# Shaping a nanobody to the surface of Imm1

A phenylalanine, set in a loop between a glutamate and a proline, is the landmark of this site on Imm1, the immunity protein of a predicted polymorphic toxin system from Stackebrandtia albiflava. The binder is a nanobody. Every structure and every effect on binding described here comes from computation, with nothing measured in the laboratory.

Target sequence: MMTDTPCRTVSMWVAGEFSRDISYIEDIEDLVEDHQWQWGGNTVALCALGTKGEFPPVIHYARWPDVEGAYLAWRGVPARSPEPPPSPATGMEVDDTGHTSRTIPAADIAVTQADLLAALLEWLDTGERPTCVEWSTSSP

Starting nanobody: QVQLVESGGGLVQAGGSLRLSCAASGFTFSEMIAYWYRQAPGKEREWVAAISSSGDSTEYADSVKGRFTISRDNAKNTVYLQMNSLKPEDTAVYYCYVEGPGAYWGQGTQVTVSA

Predicted starting complex, target first:
Amino acid sequence: MMTDTPCRTVSMWVAGEFSRDISYIEDIEDLVEDHQWQWGGNTVALCALGTKGEFPPVIHYARWPDVEGAYLAWRGVPARSPEPPPSPATGMEVDDTGHTSRTIPAADIAVTQADLLAALLEWLDTGERPTCVEWSTSSP
Amino acid sequence: QVQLVESGGGLVQAGGSLRLSCAASGFTFSEMIAYWYRQAPGKEREWVAAISSSGDSTEYADSVKGRFTISRDNAKNTVYLQMNSLKPEDTAVYYCYVEGPGAYWGQGTQVTVSA
Repeated sequence: MMTDTPCRTVSMWVAGEFSRDISYIEDIEDLVEDHQWQWGGNTVALCALGTKGEFPPVIHYARWPDVEGAYLAWRGVPARSPEPPPSPATGMEVDDTGHTSRTIPAADIAVTQADLLAALLEWLDTGERPTCVEWSTSSP
Repeated sequence: QVQLVESGGGLVQAGGSLRLSCAASGFTFSEMIAYWYRQAPGKEREWVAAISSSGDSTEYADSVKGRFTISRDNAKNTVYLQMNSLKPEDTAVYYCYVEGPGAYWGQGTQVTVSA
């Protein structure tokens, strides 16, 4: 029994601007399902506040309308699903700061929506690099 | 416009020193965790060092502990890597990376350590 049990509080930034604090697992599920319409290719940064440690965990993801895969990165390293989705035909743009856009390479858009959600939930629980996806190989 | 620009790379003999700089513009640098990574030809990019947004905490890869020092000057929007006692295996392109509300990579600067 745990649907109402708080996890850690995290802060969410979209395009480099503070958007809200997140305190419950259900908030992450809603964000993943809404992201492609509401945030429009912006990188979302989740940063845990109040987490013990000198480097609060930060994770980044992005989704796009009509793109099956998602981008997920930990400390600059993109993830990929064990069974990756089809790559988009071209890299996809993000607006990380509200100042400029940059392109995420198509090869780094390699996480399924299901694995994105699982990874973000694992990260919310542990504050550590998710283990349900594979890390490495393609650089930014 | 967001920019991270590394400088200070070059050719140096083993045992020598170099100081890398990474100058940031176009975002709030003082909110960001800063990192140095390096990539040797044919190898995966590897983490070298990290410094917290305040500069109060640092971490290092085992291969560089005691030889490299990361620091930052938030008033100048710059992160540094002081590299001492350089070895040929330190030869790589060095990249700065910052993350927090956004995530940004520099273009890299070449460090070559000759025997």

Residues are numbered sequentially along each chain, without an antibody numbering scheme. In the starting model, the target's Phe55 meets binder residues from the CDR1 and CDR2 loops. The binder's Tyr35, Tyr37 and Tyr97 lie against target Arg75 and Gly76, while CDR3 reaches target Trp13, Val58, His60, Asp96 and Thr97. Each mutant is made from the best design so far, the incumbent, and compared with it.

## The tip of CDR3

With P101S, predicted affinity falls sharply. The binder's Pro101 rests against target Trp13, whereas the serine mutant cannot be placed on the target with confidence. Serine is small and polar, so it probably makes a poor partner for the broad indole ring. The starting design remains the incumbent.

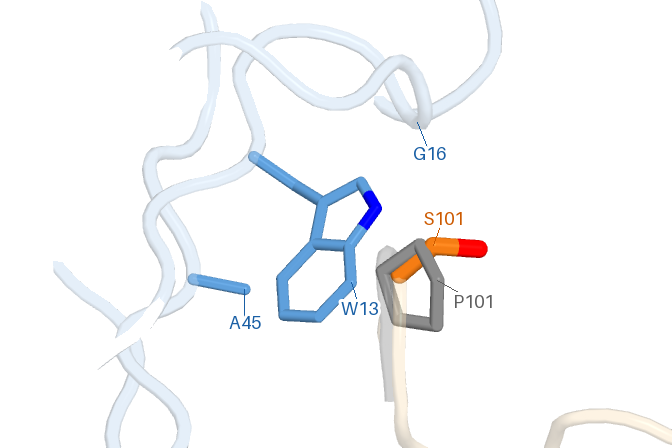
P101S laid onto the earlier pose near target Trp13, Gly16 and Ala45, with the old side chain gray, the new one orange and target residues blue. Only one of the repeated predictions is pictured each time, with dashes for its possible hydrogen bonds; the text goes by what most predictions agree on, which may be fewer bonds.

One position earlier, G100L sends computed binding far down. The binder's Gly100 only grazes target Ala45, Val58 and His60, and the mutant has no reliable pose. A glycine with little contact can still matter: leucine may be too bulky for the space, or unable to adopt the backbone angles the loop needs.

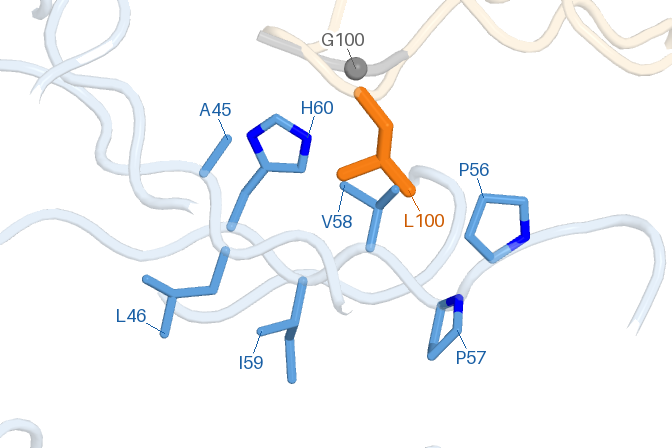
G100L laid onto the earlier pose, with target Ala45, Val58 and His60 among the residues drawn.

## The Phe55, Arg75 and Asp96 patches

The pair S57T/Y104L makes the modelled interface deteriorate severely. In the incumbent, binder Ser57 hydrogen-bonds to target Glu54 and touches Phe55, while binder Tyr104 lies against target Asp96 and Thr97. Two separate patches are altered and no dependable pose emerges, so this mutant alone cannot apportion the loss.

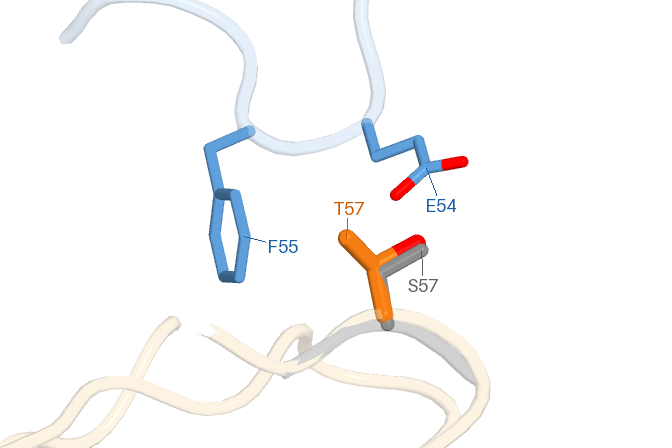
S57T laid onto the earlier pose beside target Glu54 and Phe55.

Y35I/G102N brings a steep fall in predicted affinity. The binder's Tyr35 normally contacts target Arg75, and its Gly102 brushes target His60 and Asp96. Isoleucine removes an aromatic ring, and asparagine adds a side chain to a potentially tight turn. Either could explain why the mutant's position on the target is uncertain.

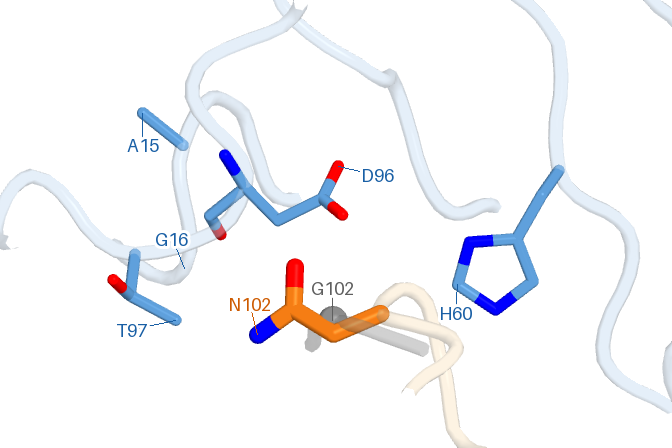
G102N laid onto the earlier pose near target Gly16, His60 and Asp96.

Computed binding drops a long way with Y104Q. Glutamine can make hydrogen bonds, but it lacks the flat ring that the binder's Tyr104 presents to target Asp96 and Thr97. The absence of a trustworthy pose suggests that polarity alone does not replace that surface.

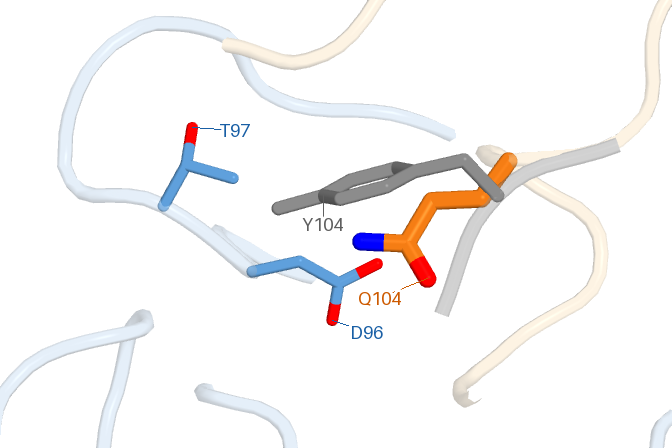
Y104Q laid onto the earlier pose beside target Asp96 and Thr97.

Under Y35V, the modelled interface deteriorates greatly. No convincing complex remains, and this time the loss belongs to binder position 35 alone. A tyrosine ring can lie along an arginine side chain and interact favorably with its positive charge. The short, branched valine probably offers target Arg75 neither benefit.

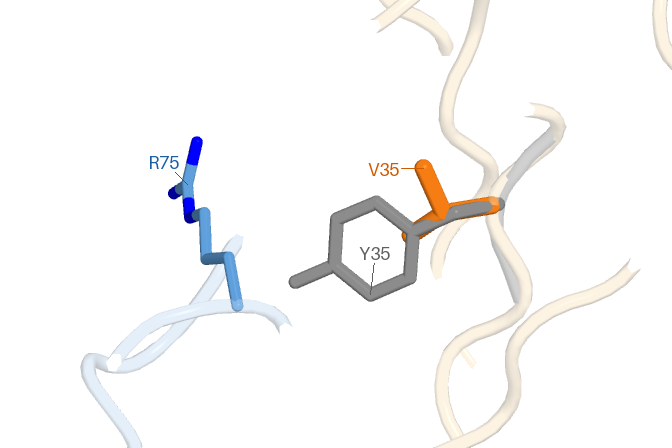
Y35V laid onto the earlier pose next to target Arg75.

Y104L by itself lowers predicted affinity. The binder shifts, and its Leu104 only skims target Arg102 and Thr103, away from the tyrosine's partners Asp96 and Thr97. Binder Val2 also loses its contact with target Thr97. Hydrophobic bulk thus seems an incomplete substitute for tyrosine. The fall is milder than with S57T/Y104L, which suggests that threonine at binder position 57 carries an added cost in that setting.

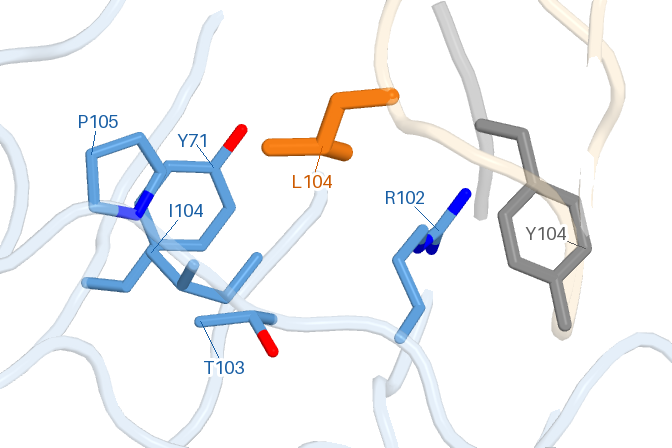
Y104L with the old binder laid onto the new pose, near target Tyr71, Arg102 and Thr103.

## Across CDR1, CDR2 and CDR3

For S57G/Y97E/E99P, computed binding goes down heavily. The binder gives up the Ser57 side chain beside target Glu54, the Tyr97 ring against target Arg75 and Gly76, and the Glu99 side chain against target Val58. Tyr97 also supplied a hydrogen bond to the Gly76 backbone, and proline may distort CDR3. With no credible pose, these effects cannot be separated.

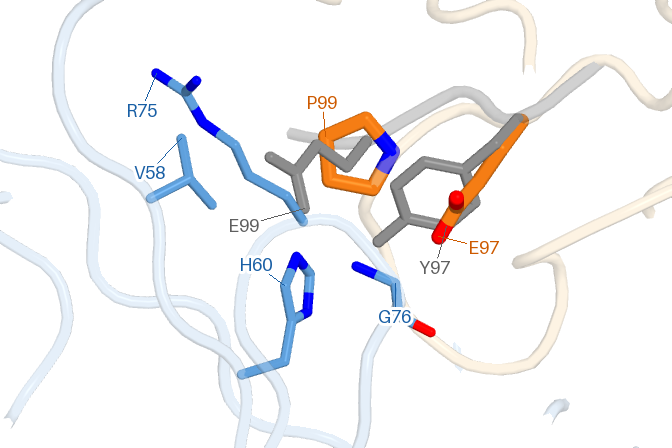
Y97E and E99P laid onto the earlier pose near target Val58, His60, Arg75 and Gly76.

Predicted affinity also plunges with S57K/E59W/A103H. In the incumbent, binder Ser57 and Glu59 border target Phe55, and binder Ala103 sits against target His60. Lysine might be expected to pair with target Glu54, and tryptophan to stack on Phe55, yet the mutant finds no settled orientation. All three replacements are larger, so crowding is a possible cause.

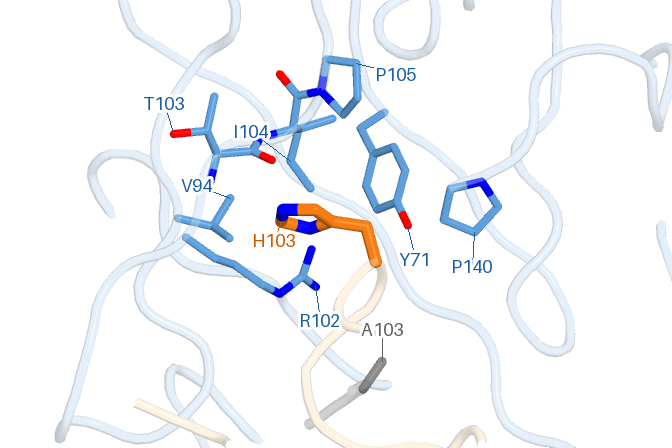
A103H laid onto the earlier pose, with target Tyr71, Val94 and Arg102 among the residues drawn.

The modelled interface deteriorates badly with I51F/Y104N. Binder Ile51 has only a glancing contact with target Phe55, while asparagine removes the Tyr104 ring from target Asp96 and Thr97. The resulting pose is unreliable. This fits the other replacements of Tyr104, although the phenylalanine may contribute.

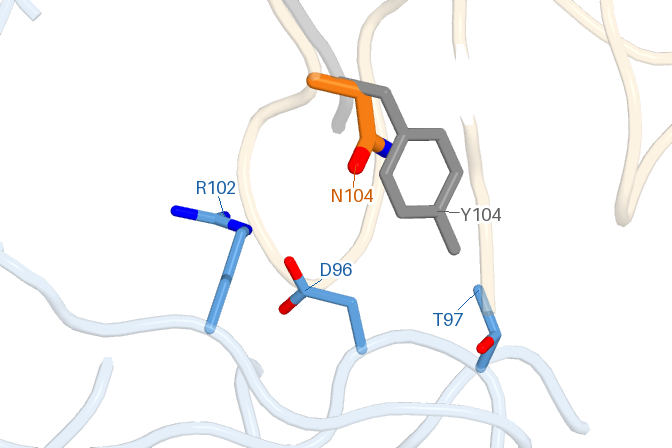
Y104N laid onto the earlier pose near target Asp96, Thr97 and Arg102.

A50M/G102L/A103N produces a large drop in computed binding. Binder Ala50 lies against target Phe55, and binder Gly102 and Ala103 pass close to target His60. Enlarging all three may keep the two surfaces from meeting, but the model gives no firm pose in which to locate a clash.

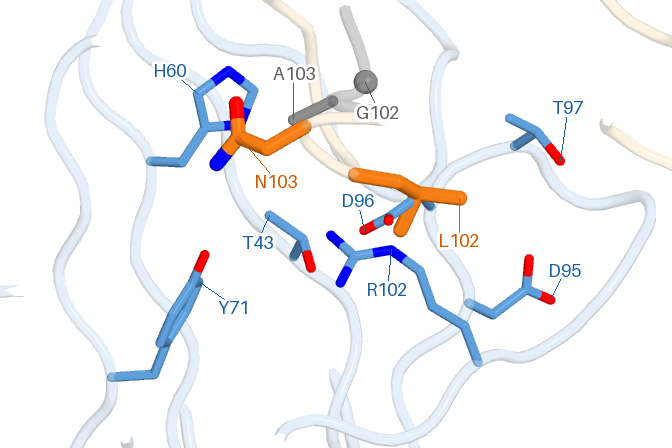
G102L and A103N laid onto the earlier pose near target His60, Asp96 and Thr97.

With Y35E, predicted affinity falls steeply. Glutamate at binder position 35 could in principle form a salt bridge with target Arg75, but no well-defined complex results. Taken with the valine mutant, this suggests that the shape and reach of the tyrosine matter more here than an opposite charge. The starting design is still the incumbent.

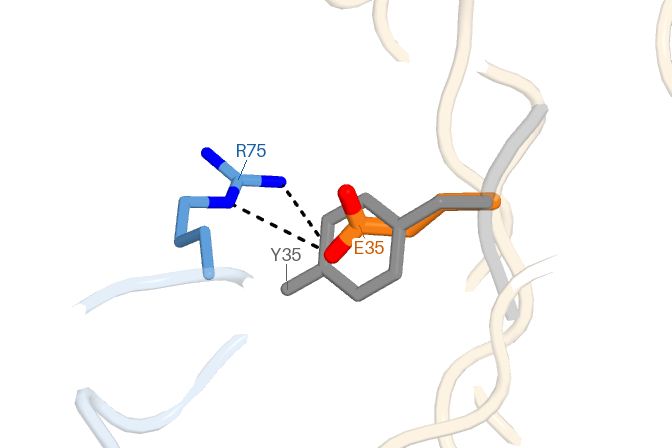
Y35E beside target Arg75.

## CDR2 along the Phe55 loop

S57Y makes computed binding go up. The binder's Tyr57 loses the serine's hydrogen bond to target Glu54 but keeps contact with both Glu54 and Phe55. Nearby, binder Glu59 gains a salt bridge with target Arg75. The broader side chain and the new charge pair plausibly outweigh the lost bond, and this mutant becomes the incumbent.

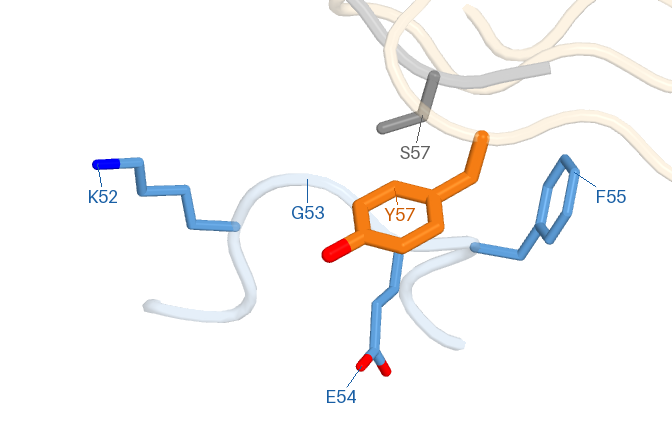
S57Y beside target Lys52, Gly53, Glu54 and Phe55.

Adding I51V/S52Y causes the modelled interface to deteriorate. Binder position 51 loses its faint contact with target Phe55, and the new Tyr52 meets target Pro57 instead of Phe55. Binder Ala50 and Tyr57 both leave Phe55, with Tyr57 also leaving target Glu54. Although binder Pro101 picks up target Gly16 and Phe55, this apparently does not repay the loosening of CDR2. Neither substitution is kept.

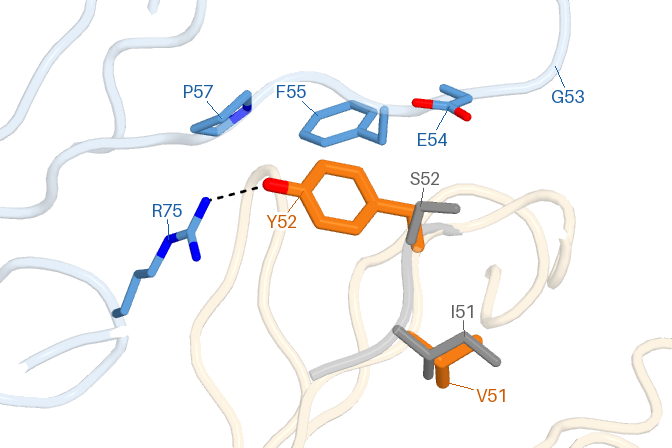
I51V and S52Y near target Glu54, Phe55 and Pro57.

## CDR2 together with the CDR3 tip

Predicted affinity rises with S54D/G102A. Binder position 54 has no consistent target contact before or after. Binder Gly102, whose backbone hydrogen-bonds to target His60 in the incumbent, becomes an alanine that only brushes His60 and Gly16. Elsewhere, binder Glu44 gains a hydrogen bond to the backbone of target Ser138, and binder Val2 leaves target Thr97. These contacts do not clearly explain the gain. Both substitutions pass into the new incumbent.

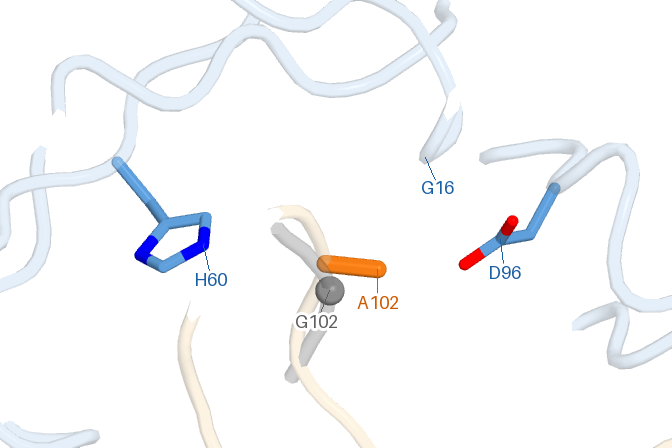
G102A near target Gly16, His60 and Asp96.

The modelled interface improves with S52I/Y57T/P101Y. Binder Ile52 touches target Pro56 as well as Phe55, and binder Thr57 adds target Gly53 to the existing Glu54 and Phe55 contacts. Binder Tyr101 keeps the proline's partner, target Trp13, while exchanging Leu49 for Gly16. Binder Trp47 gains target Pro140, and the bond from binder Glu44 to target Ser138 disappears.

Isoleucine suits a nonpolar phenylalanine and proline surface, and tyrosine offers tryptophan an aromatic partner, but no single substitution can claim the gain. Threonine at binder position 57 appeared costly beside Leu104, so its value probably depends on the rest of the design. All three substitutions are carried forward.

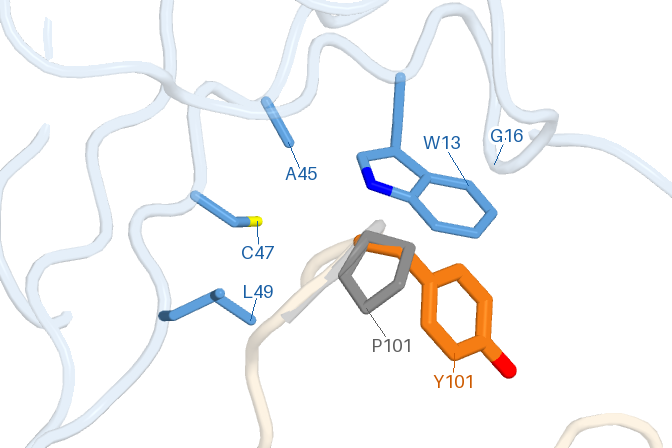
P101Y near target Trp13, Gly16, Cys47 and Leu49.

I52H/T57F/Y101L sends computed binding sharply down. The binder adopts a different pose, in which neither His52 nor Phe57 keeps steady contact with the target. Binder Leu101 touches target Trp13, Gly16, Phe55 and Pro57, and makes a backbone hydrogen bond to target His60. A well-connected CDR3 residue seems unable to compensate for CDR2 letting go at these positions, and the incumbent stands.

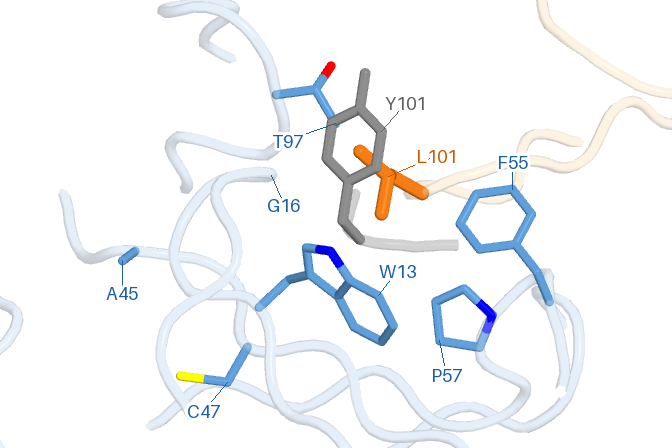
Y101L near target Trp13, Gly16, Phe55 and Pro57.

## The assembled interface

The best design overall carries S52I/S54D/S57T/P101Y/G102A. Its predicted affinity is far above that of the start, and its interface is modelled with confidence.

Final nanobody: QVQLVESGGGLVQAGGSLRLSCAASGFTFSEMIAYWYRQAPGKEREWVAAIISDGDTTEYADSVKGRFTISRDNAKNTVYLQMNSLKPEDTAVYYCYVEGYAAYWGQGTQVTVSA

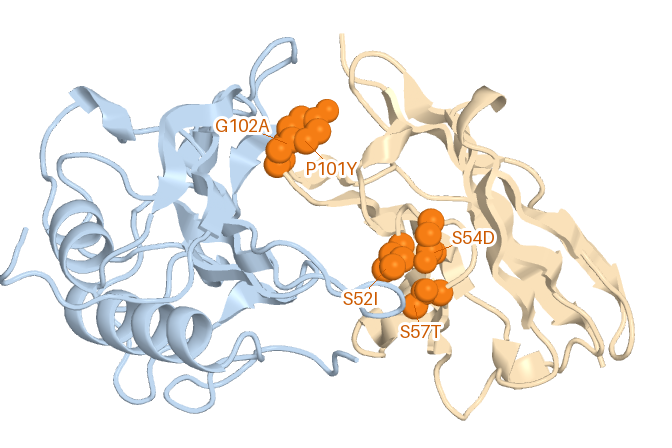
The whole final complex, with the target pale blue, the binder pale orange and side chains that differ from the start as orange spheres.

Around target Phe55 and Pro56, the predictions favor a close, largely nonpolar cradle formed by binder Ile33, Ala50, Ile52 and Thr57. Position 57 accepts tyrosine or threonine, depending on context. Mutants with a ring at position 52 lose contact between CDR2 and this loop, though each carries other substitutions.

At target Arg75 and Gly76, the models favor aromatic side chains. Binder Tyr35 contacts the arginine, Tyr37 and Tyr97 hydrogen-bond to the target backbone, and Trp105 lies against the glycine. The complementary charge comes from binder Glu59, while glutamate or valine at position 35 is best avoided.

Along target Val58 and His60, the predictions favor binder Glu99 with small residues at 100, 102 and 103. In the final model, the backbones of Gly100 and Ala102 hydrogen-bond to His60. Target Trp13 appears to prefer a ring at binder position 101, proline or tyrosine, over serine. Binder Tyr104 is also worth keeping, since every replacement tried lowers predicted affinity, even though it is not among the final model's main contacts. Above all, the predictions argue against stripping these tyrosines or adding bulk where CDR3 runs close to the target.